Q: The target is the mitochondrial 10 kDa heat shock protein from Dikarya: MSTALKSIKSLAPLLDRVLVQRIKAETRTAAGIYLPESSVKELNEARVLAVGPGGLDKDGKRVSCGVQAGDKVLIPQYGGSPVKVGEEEYTLFRDHDILAKINE

The starting nanobody, numbered sequentially, is: QVKLQQSGGGLVQPGGSLRLSCAASESDDYVYLWGWYRQAPGNQRELVATISFNDNIRYADSVKGRFTISRDNAKNTVYLQMNNLEPGDTAVYYCNLRAIYKNGDTEDYWGQGTQVTVSS

This is the structural model for those sequences.
Amino acid sequence: MSTALKSIKSLAPLLDRVLVQRIKAETRTAAGIYLPESSVKELNEARVLAVGPGGLDKDGKRVSCGVQAGDKVLIPQYGGSPVKVGEEEYTLFRDHDILAKINE
Amino acid sequence: QVKLQQSGGGLVQPGGSLRLSCAASESDDYVYLWGWYRQAPGNQRELVATISFNDNIRYADSVKGRFTISRDNAKNTVYLQMNNLEPGDTAVYYCNLRAIYKNGDTEDYWGQGTQVTVSS
């Protein structure tokens, strides 16, 4: 019990790691027609759920992550470290691998 | 469904302090972000402060050093301590709880709003 993740909230990113959840594209047209899987693009956008305290520079000084919880971000199509909790899927990225913050 | 009840607003002179509270009627395992927003007449609603489930805190630049966000998970309550208030802080303040689901969609729970007026 104490060693198993019960929710993603038990996971605290270390160093400059950033916990995100990918935003999935709509798979239905306005007319309700389901698109085939081959025509659905994987969405490269995600929500930041949590960030680590930041990495260390060459002098050992803490450098905060470039994104914050709540931000919408552009992530690489591939990469990151997947984390599954039940049916829910999340991804850990290093701060420097996140491509951009999407201003809303 | 989660209902939010705000309290603590009012009229204060410049330099004064107020503490806002926002109590949720129940916990929601998908809520990952707690926040305070404000809206002055003629302006868009703007972020004031947020706190995540792992205590990442974000402040708007205009309130850094004067406002403090905190939460009490046992009471399902988030707080905003506002010190050294300025007339520019006059607005309706809203608390927000944000949930995120497995497809990345968010759901926002909003409080009813509370007026903060800094008279000068």

A: All structures and binding outcomes here are computed, and none has been measured.

Q: Is predicted binding lost with p.Arg58Leu/p.Arg98Trp?

A: Yes, it declines sharply, and no reliable pose emerges. In the starting design, CDR2's Arg58 hydrogen-bonds to target Gln68 and forms a salt bridge with target Asp71; leucine's side chain can do neither. CDR3's Arg98 sits near the like-charged target Arg47. Either change could be responsible.

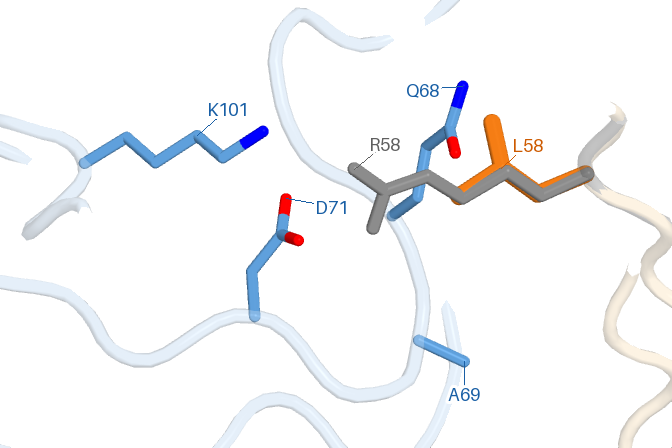
p.Arg58Leu overlaid on the earlier pose near target Gln68 and Asp71, with old side chains gray, new ones orange and target residues blue. The close-ups each come from a single predicted structure, whose polar contacts are dashed; the text counts only contacts that most of the models share.

Q: Indicate whether p.Arg98Glu/p.Tyr101His raises, lowers or preserves predicted binding.

A: It lowers it. Glutamate might seem a better neighbor for target Arg47, and CDR3's Tyr101 bonds to target Gln21 through its backbone, which histidine retains. Yet the mutant has no dependable pose, and the contacts don't explain why.

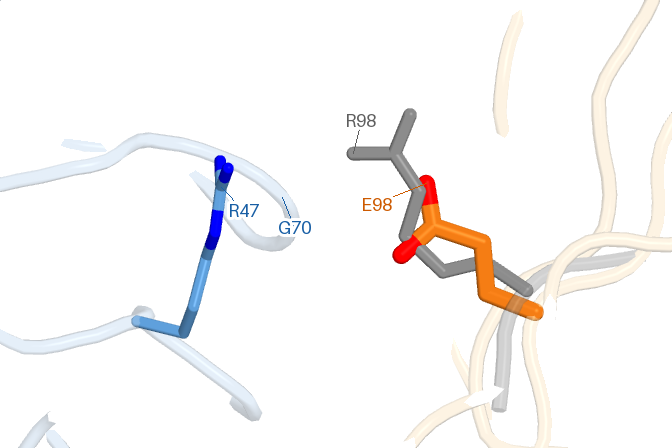
p.Arg98Glu overlaid on the earlier pose near target Arg47 and Gly70.

Q: Does p.Phe53Glu leave the modelled affinity intact?

A: No, it drops, and the placement becomes uncertain. Phe53 in CDR2 rests against target Lys9, Leu49 and Ala50. Burying a charge on this largely nonpolar patch is probably costly, even with a lysine nearby.

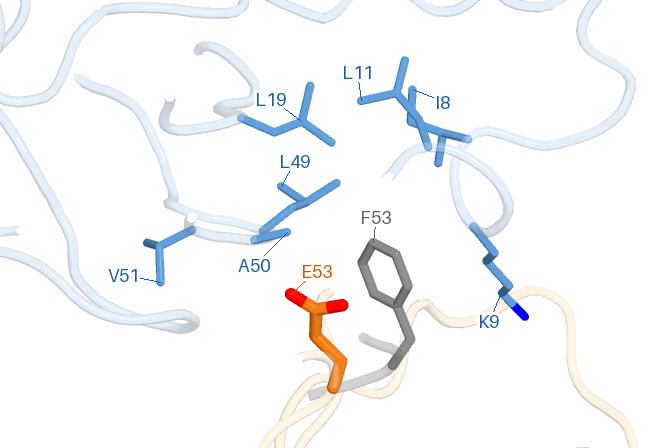
p.Phe53Glu near target Lys9, Leu49 and Ala50.

Q: True or false: the p.Ser52Val mutant is predicted to bind less tightly than the working design.

A: False; binding is roughly equal, so the change isn't kept. CDR2's Ser52 grazes target Leu49 and Ala69, and valine brushes only Ala69. Shifts elsewhere may cancel out: binder Lys102 gains a salt bridge with target Glu88, for example, while binder Arg58 loses its own.

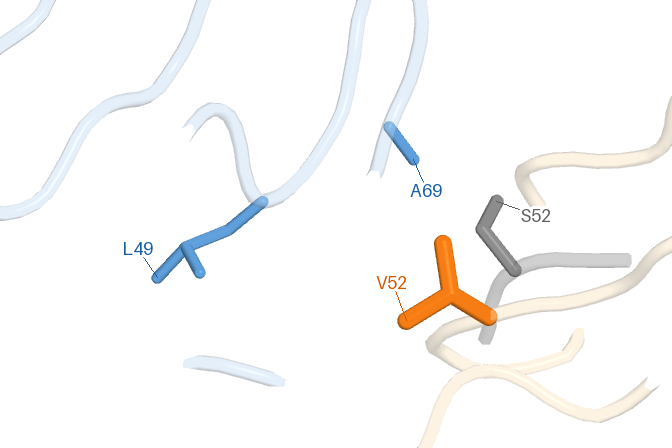
p.Ser52Val beside target Leu49 and Ala69.

Q: Does p.Phe53Asp reduce the expected affinity?

A: Yes, it reduces it, leaving no convincing pose. Like glutamate, aspartate replaces the ring with a carboxylate, which likely suits the surface around target Leu49 and Ala50 poorly.

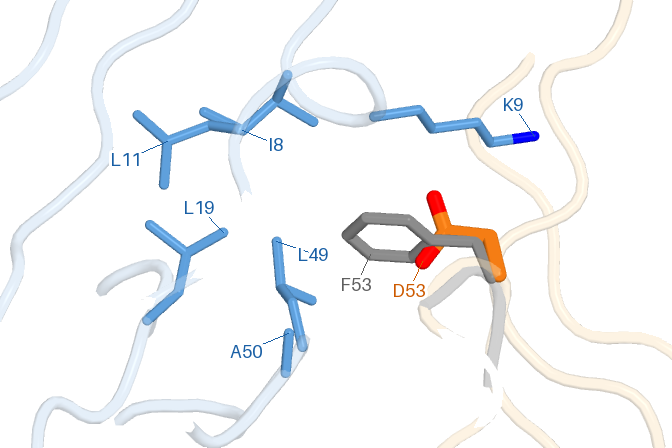
p.Phe53Asp overlaid on the earlier pose near target Lys9, Leu49 and Ala50.

Q: Does p.Asp29Gln strengthen predicted binding?

A: No, it gets weaker, with no settled pose. CDR1's Asp29 bonds to target Lys9 through its backbone, which glutamine could also do. Losing a negative charge near that lysine may matter, but the contacts don't establish this.

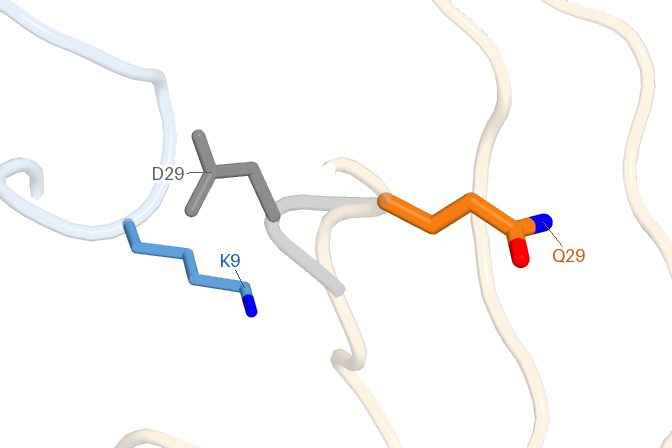
p.Asp29Gln overlaid on the earlier pose beside target Lys9.

Q: Is modelled binding lost with p.Ser52Trp/p.Gly104Phe?

A: Yes, it falls steeply, and the binder can't be placed reliably. Both original residues are small and only skim the target, with CDR3's Gly104 near target Gln21, Arg22, Ile23 and Arg47. Either aromatic ring might crowd the interface.

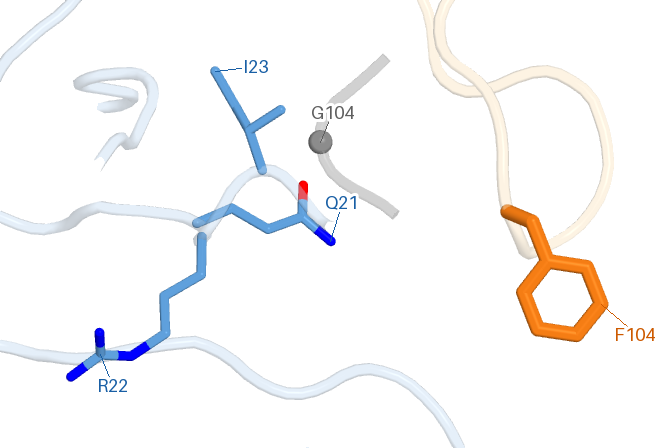
p.Gly104Phe overlaid on the earlier pose near target Gln21, Arg22 and Ile23.

Q: Indicate whether p.Ser52Met raises, lowers or preserves expected binding.

A: It lowers it greatly, and no trustworthy pose remains. Since valine is tolerated here, the space beside target Leu49 and Ala69 seems to admit only short side chains.

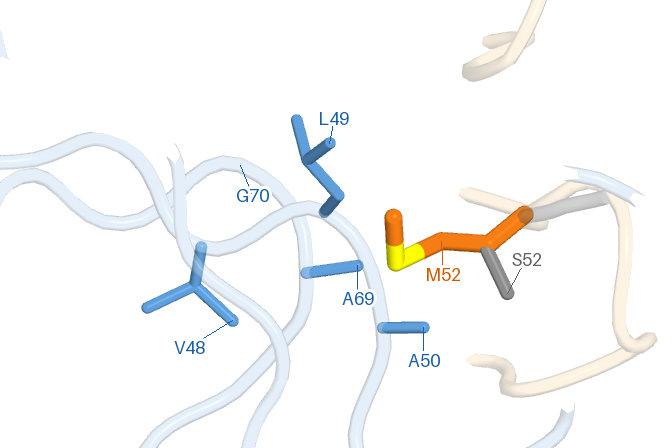
p.Ser52Met overlaid on the earlier pose near target Leu49 and Ala69.

Q: Does p.Phe53Leu leave the predicted affinity intact?

A: No, it drops, and the pose is unresolved. Leucine is nonpolar too, so that alone isn't enough. The flat ring may fit against target Lys9, Leu49 and Ala50 better than a branched chain.

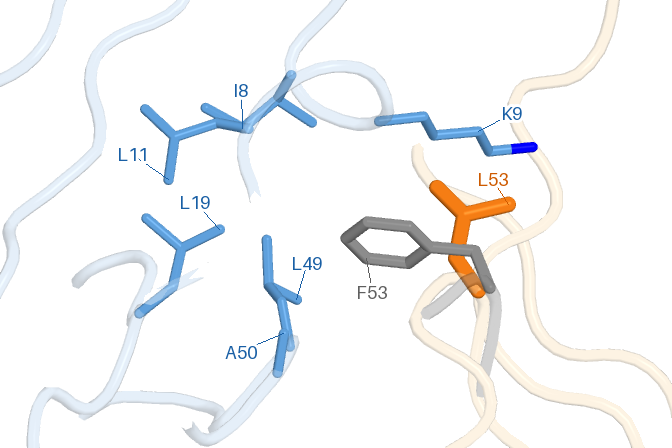
p.Phe53Leu overlaid on the earlier pose near target Lys9, Leu49 and Ala50.

Q: True or false: p.Tyr32Leu/p.Arg58Pro is predicted to bind less tightly than the working design.

A: False; binding is about level, and the pair isn't adopted. CDR1's Tyr32 lies against target Leu49 and Gly70, whereas leucine makes no lasting contact. Pro58 still leans on target Gln68 but lacks arginine's hydrogen bond and salt bridge, and binder Asn56 loses its bond to target Val51. These interactions appear dispensable, at least in this combination.

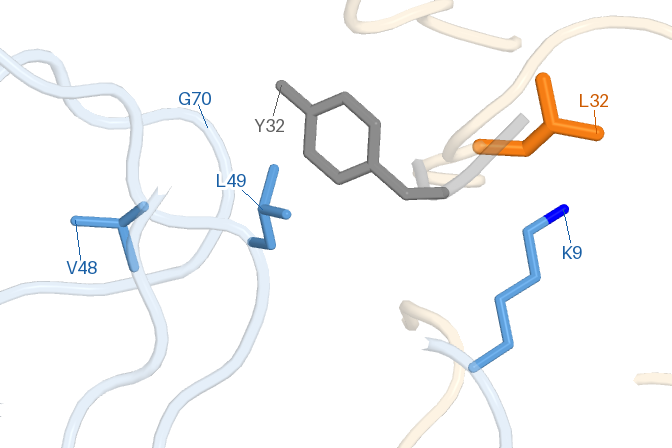
p.Tyr32Leu near target Leu49 and Gly70.

Q: Does p.Leu33Tyr/p.Gly104Tyr reduce the computed affinity?

A: Yes, it reduces it, with no clear pose. CDR1's Leu33 nestles against target Ala69, where tyrosine may be too large, and binder position 104 again receives a ring. Their effects can't be separated.

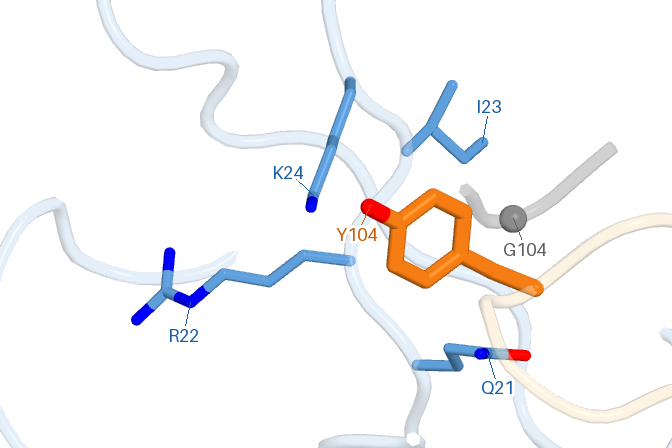
p.Gly104Tyr overlaid on the earlier pose near target Gln21, Arg22 and Ile23.

Q: Does p.Tyr101Thr/p.Gly104Asp strengthen modelled binding?

A: No, it weakens, and the placement is doubtful. Threonine could in principle keep the backbone bond to target Gln21. Either its branching or the loss of glycine's flexibility might disturb CDR3.

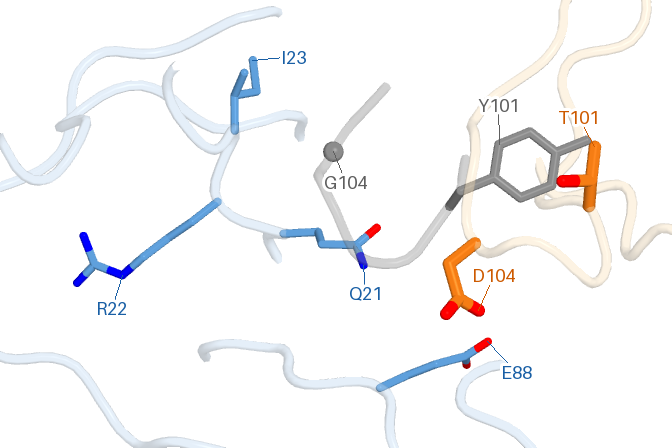
p.Tyr101Thr/p.Gly104Asp overlaid on the earlier pose near target Gln21, Ile23 and Glu88.

Q: Is predicted binding lost with p.Asn103Gly?

A: No, it rises substantially, and this mutant becomes the working design. CDR3's Asn103 has a backbone-to-backbone hydrogen bond with target Lys24; glycine makes no consistent contact, and binder Ile100 comes away from target Arg47. Those losses don't explain the gain, though glycine may let the loop turn with less strain.

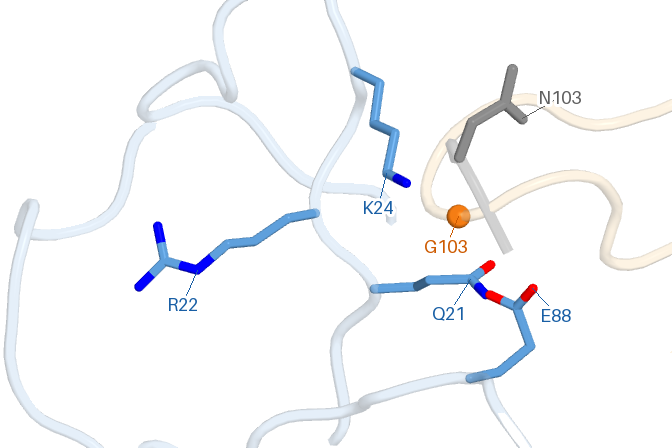
p.Asn103Gly near target Gln21, Lys24 and Glu88.

Q: On that background, indicate whether p.Phe53Val raises, lowers or preserves predicted binding.

A: It lowers it. Phe53 here presses on target Lys9 and Ala50, while valine only brushes target Leu49 and Ala69, probably too short to substitute. The pose shifts: binder Tyr30 moves onto target Lys9 and Leu49, and binder Val31 loses its backbone bond to that lysine.

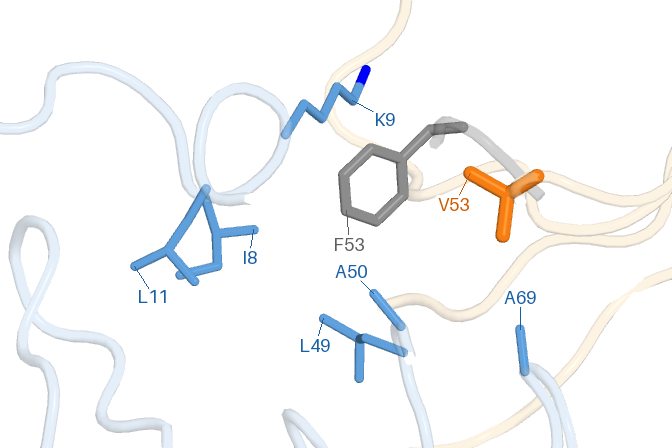
p.Phe53Val near target Lys9, Leu49, Ala50 and Ala69.

Q: Does p.Phe53Leu, now alongside Gly103, leave the expected affinity intact?

A: No, it drops sharply, with no credible pose. In both backgrounds, leucine seems unable to reproduce the ring's fit against target Lys9 and Ala50.

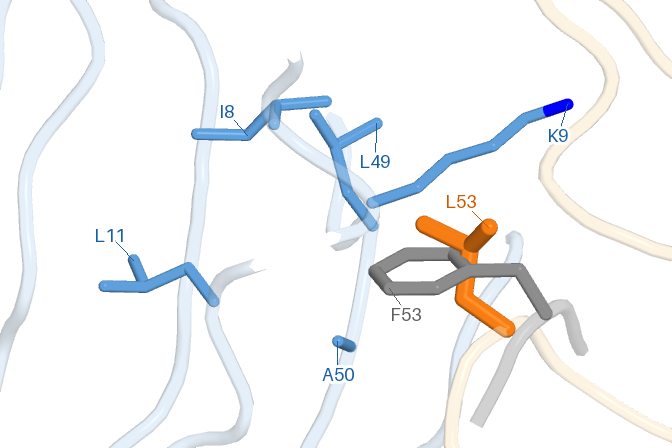
p.Phe53Leu near target Lys9, Leu49 and Ala50.

Q: True or false: p.Phe53Asn is predicted to bind less tightly than the working design.

A: False; binding is roughly equal, and Phe53 stays. Asparagine gives up the ring's packing but hydrogen-bonds to the backbone of target Leu49. The binder shifts, bringing its Ser27 and Tyr30 to target Lys9 while its Leu33 leaves target Ala69. A neutral amide can donate a hydrogen bond, unlike a carboxylate, which may be why it compensates.

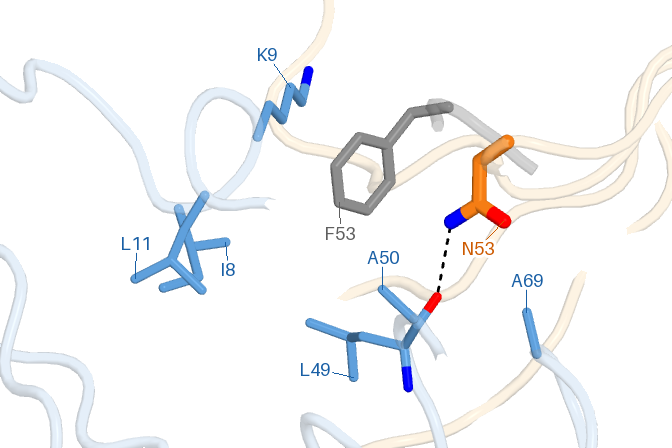
p.Phe53Asn near target Lys9, Leu49 and Ala50.

Q: Does p.Gly104Lys reduce the modelled affinity?

A: Yes, it reduces it. Glycine grazes target Ile23, and lysine merely grazes target Gln21. Elsewhere, binder Asp29 and Val31 lose their backbone bonds to target Lys9, and binder Arg58 its salt bridge. This lone change suggests that a side chain here unsettles the wider interface, consistent with the earlier pairs.

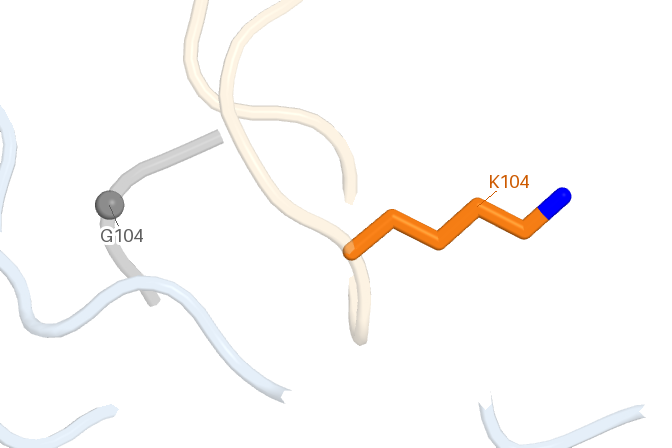
p.Gly104Lys with the old binder overlaid on the new pose and no target residue close enough to draw.

Q: Does p.Asn56Val/p.Arg98Lys strengthen predicted binding?

A: Yes, it strengthens it, and both changes join the working design. CDR2's Asn56 sits against target Val51, which valine touches only lightly. Arg98 here bonds to the backbone of target Gly70; lysine just skims that residue but is no longer close to target Arg47, possibly easing repulsion. Binder Tyr32, Asn54 and Ile100 gain packing on target Gly70, Ala12 and Arg47 respectively, while binder Arg58 loses its salt bridge. Neither change can be credited alone.

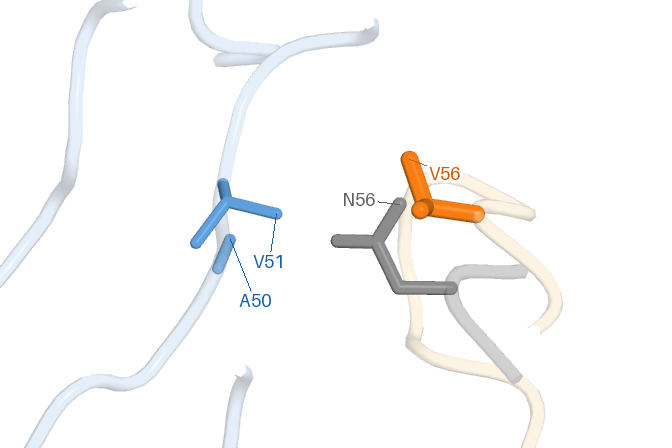
p.Asn56Val beside target Ala50 and Val51.

Q: Is predicted binding lost with p.Val31Leu?

A: No, it improves, and the change is kept. CDR1's Val31 offers a backbone bond to target Lys9, whereas the longer leucine packs against target Ile8, Lys9 and Leu49, plausibly covering that nonpolar patch better. Binder Tyr30 now bonds to the lysine instead of Asp29. Binder Leu33 and Thr50 engage target Gln68, while binder Tyr32 loses its packing.

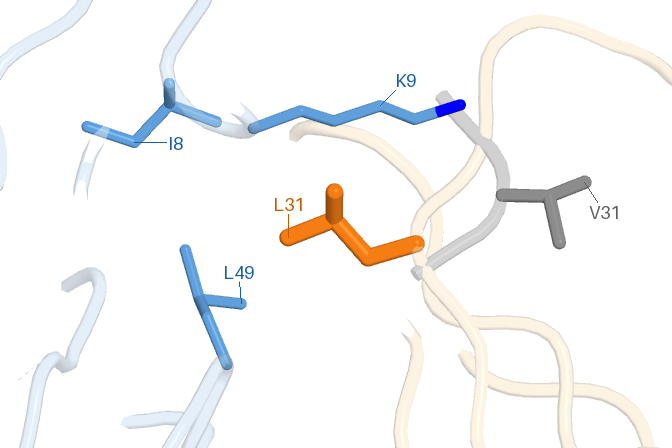
p.Val31Leu near target Ile8, Lys9 and Leu49.

Q: Which design is best overall?

A: The one carrying p.Val31Leu/p.Asn56Val/p.Arg98Lys/p.Asn103Gly, which is predicted to bind far better than the start, with a confidently modelled interface: QVKLQQSGGGLVQPGGSLRLSCAASESDDYLYLWGWYRQAPGNQRELVATISFNDVIRYADSVKGRFTISRDNAKNTVYLQMNNLEPGDTAVYYCNLKAIYKGGDTEDYWGQGTQVTVSS

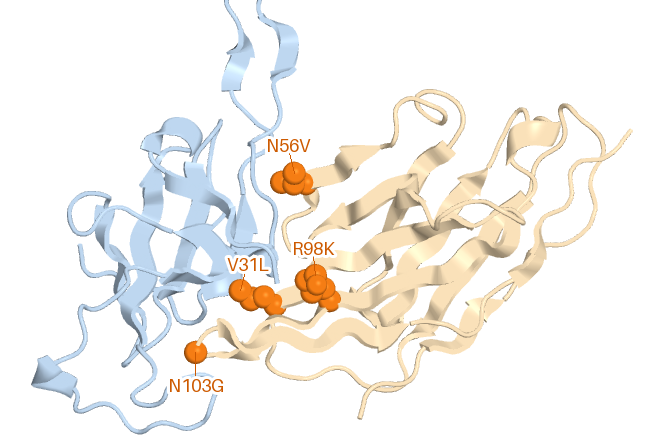
The final complex, with the target pale blue, the binder pale orange and side chains that differ from the start as orange spheres.

Q: What does this target want from a binder?

A: The predictions favor nonpolar packing around target Ile8, Lys9, Leu49 and Ala50, supplied by binder Leu31 and Phe53. Asparagine is a comparable alternative at 53 in a shifted pose, but acids, leucine and valine are disfavored there.

Polar CDR2 side chains meet the neighboring surface: binder Asn54 bonds to the backbone of target Val51, Arg58 to the backbone of target Cys65 and Val67, and Thr50 to target Gln68. The salt bridge to target Asp71 appears optional. Binder Val56 and Lys98, favored as a pair, lie against target Val51 to Pro53 and Gly70 respectively, and binder Ile100 covers target Ala69 and Gly70.

In CDR3, the predictions favor glycine at 103 and 104, whose backbones bond to target Gln21 and Arg47 in the final model. They argue against adding a side chain at binder position 104, placing a long one at 52, or swapping Asp29 for glutamine.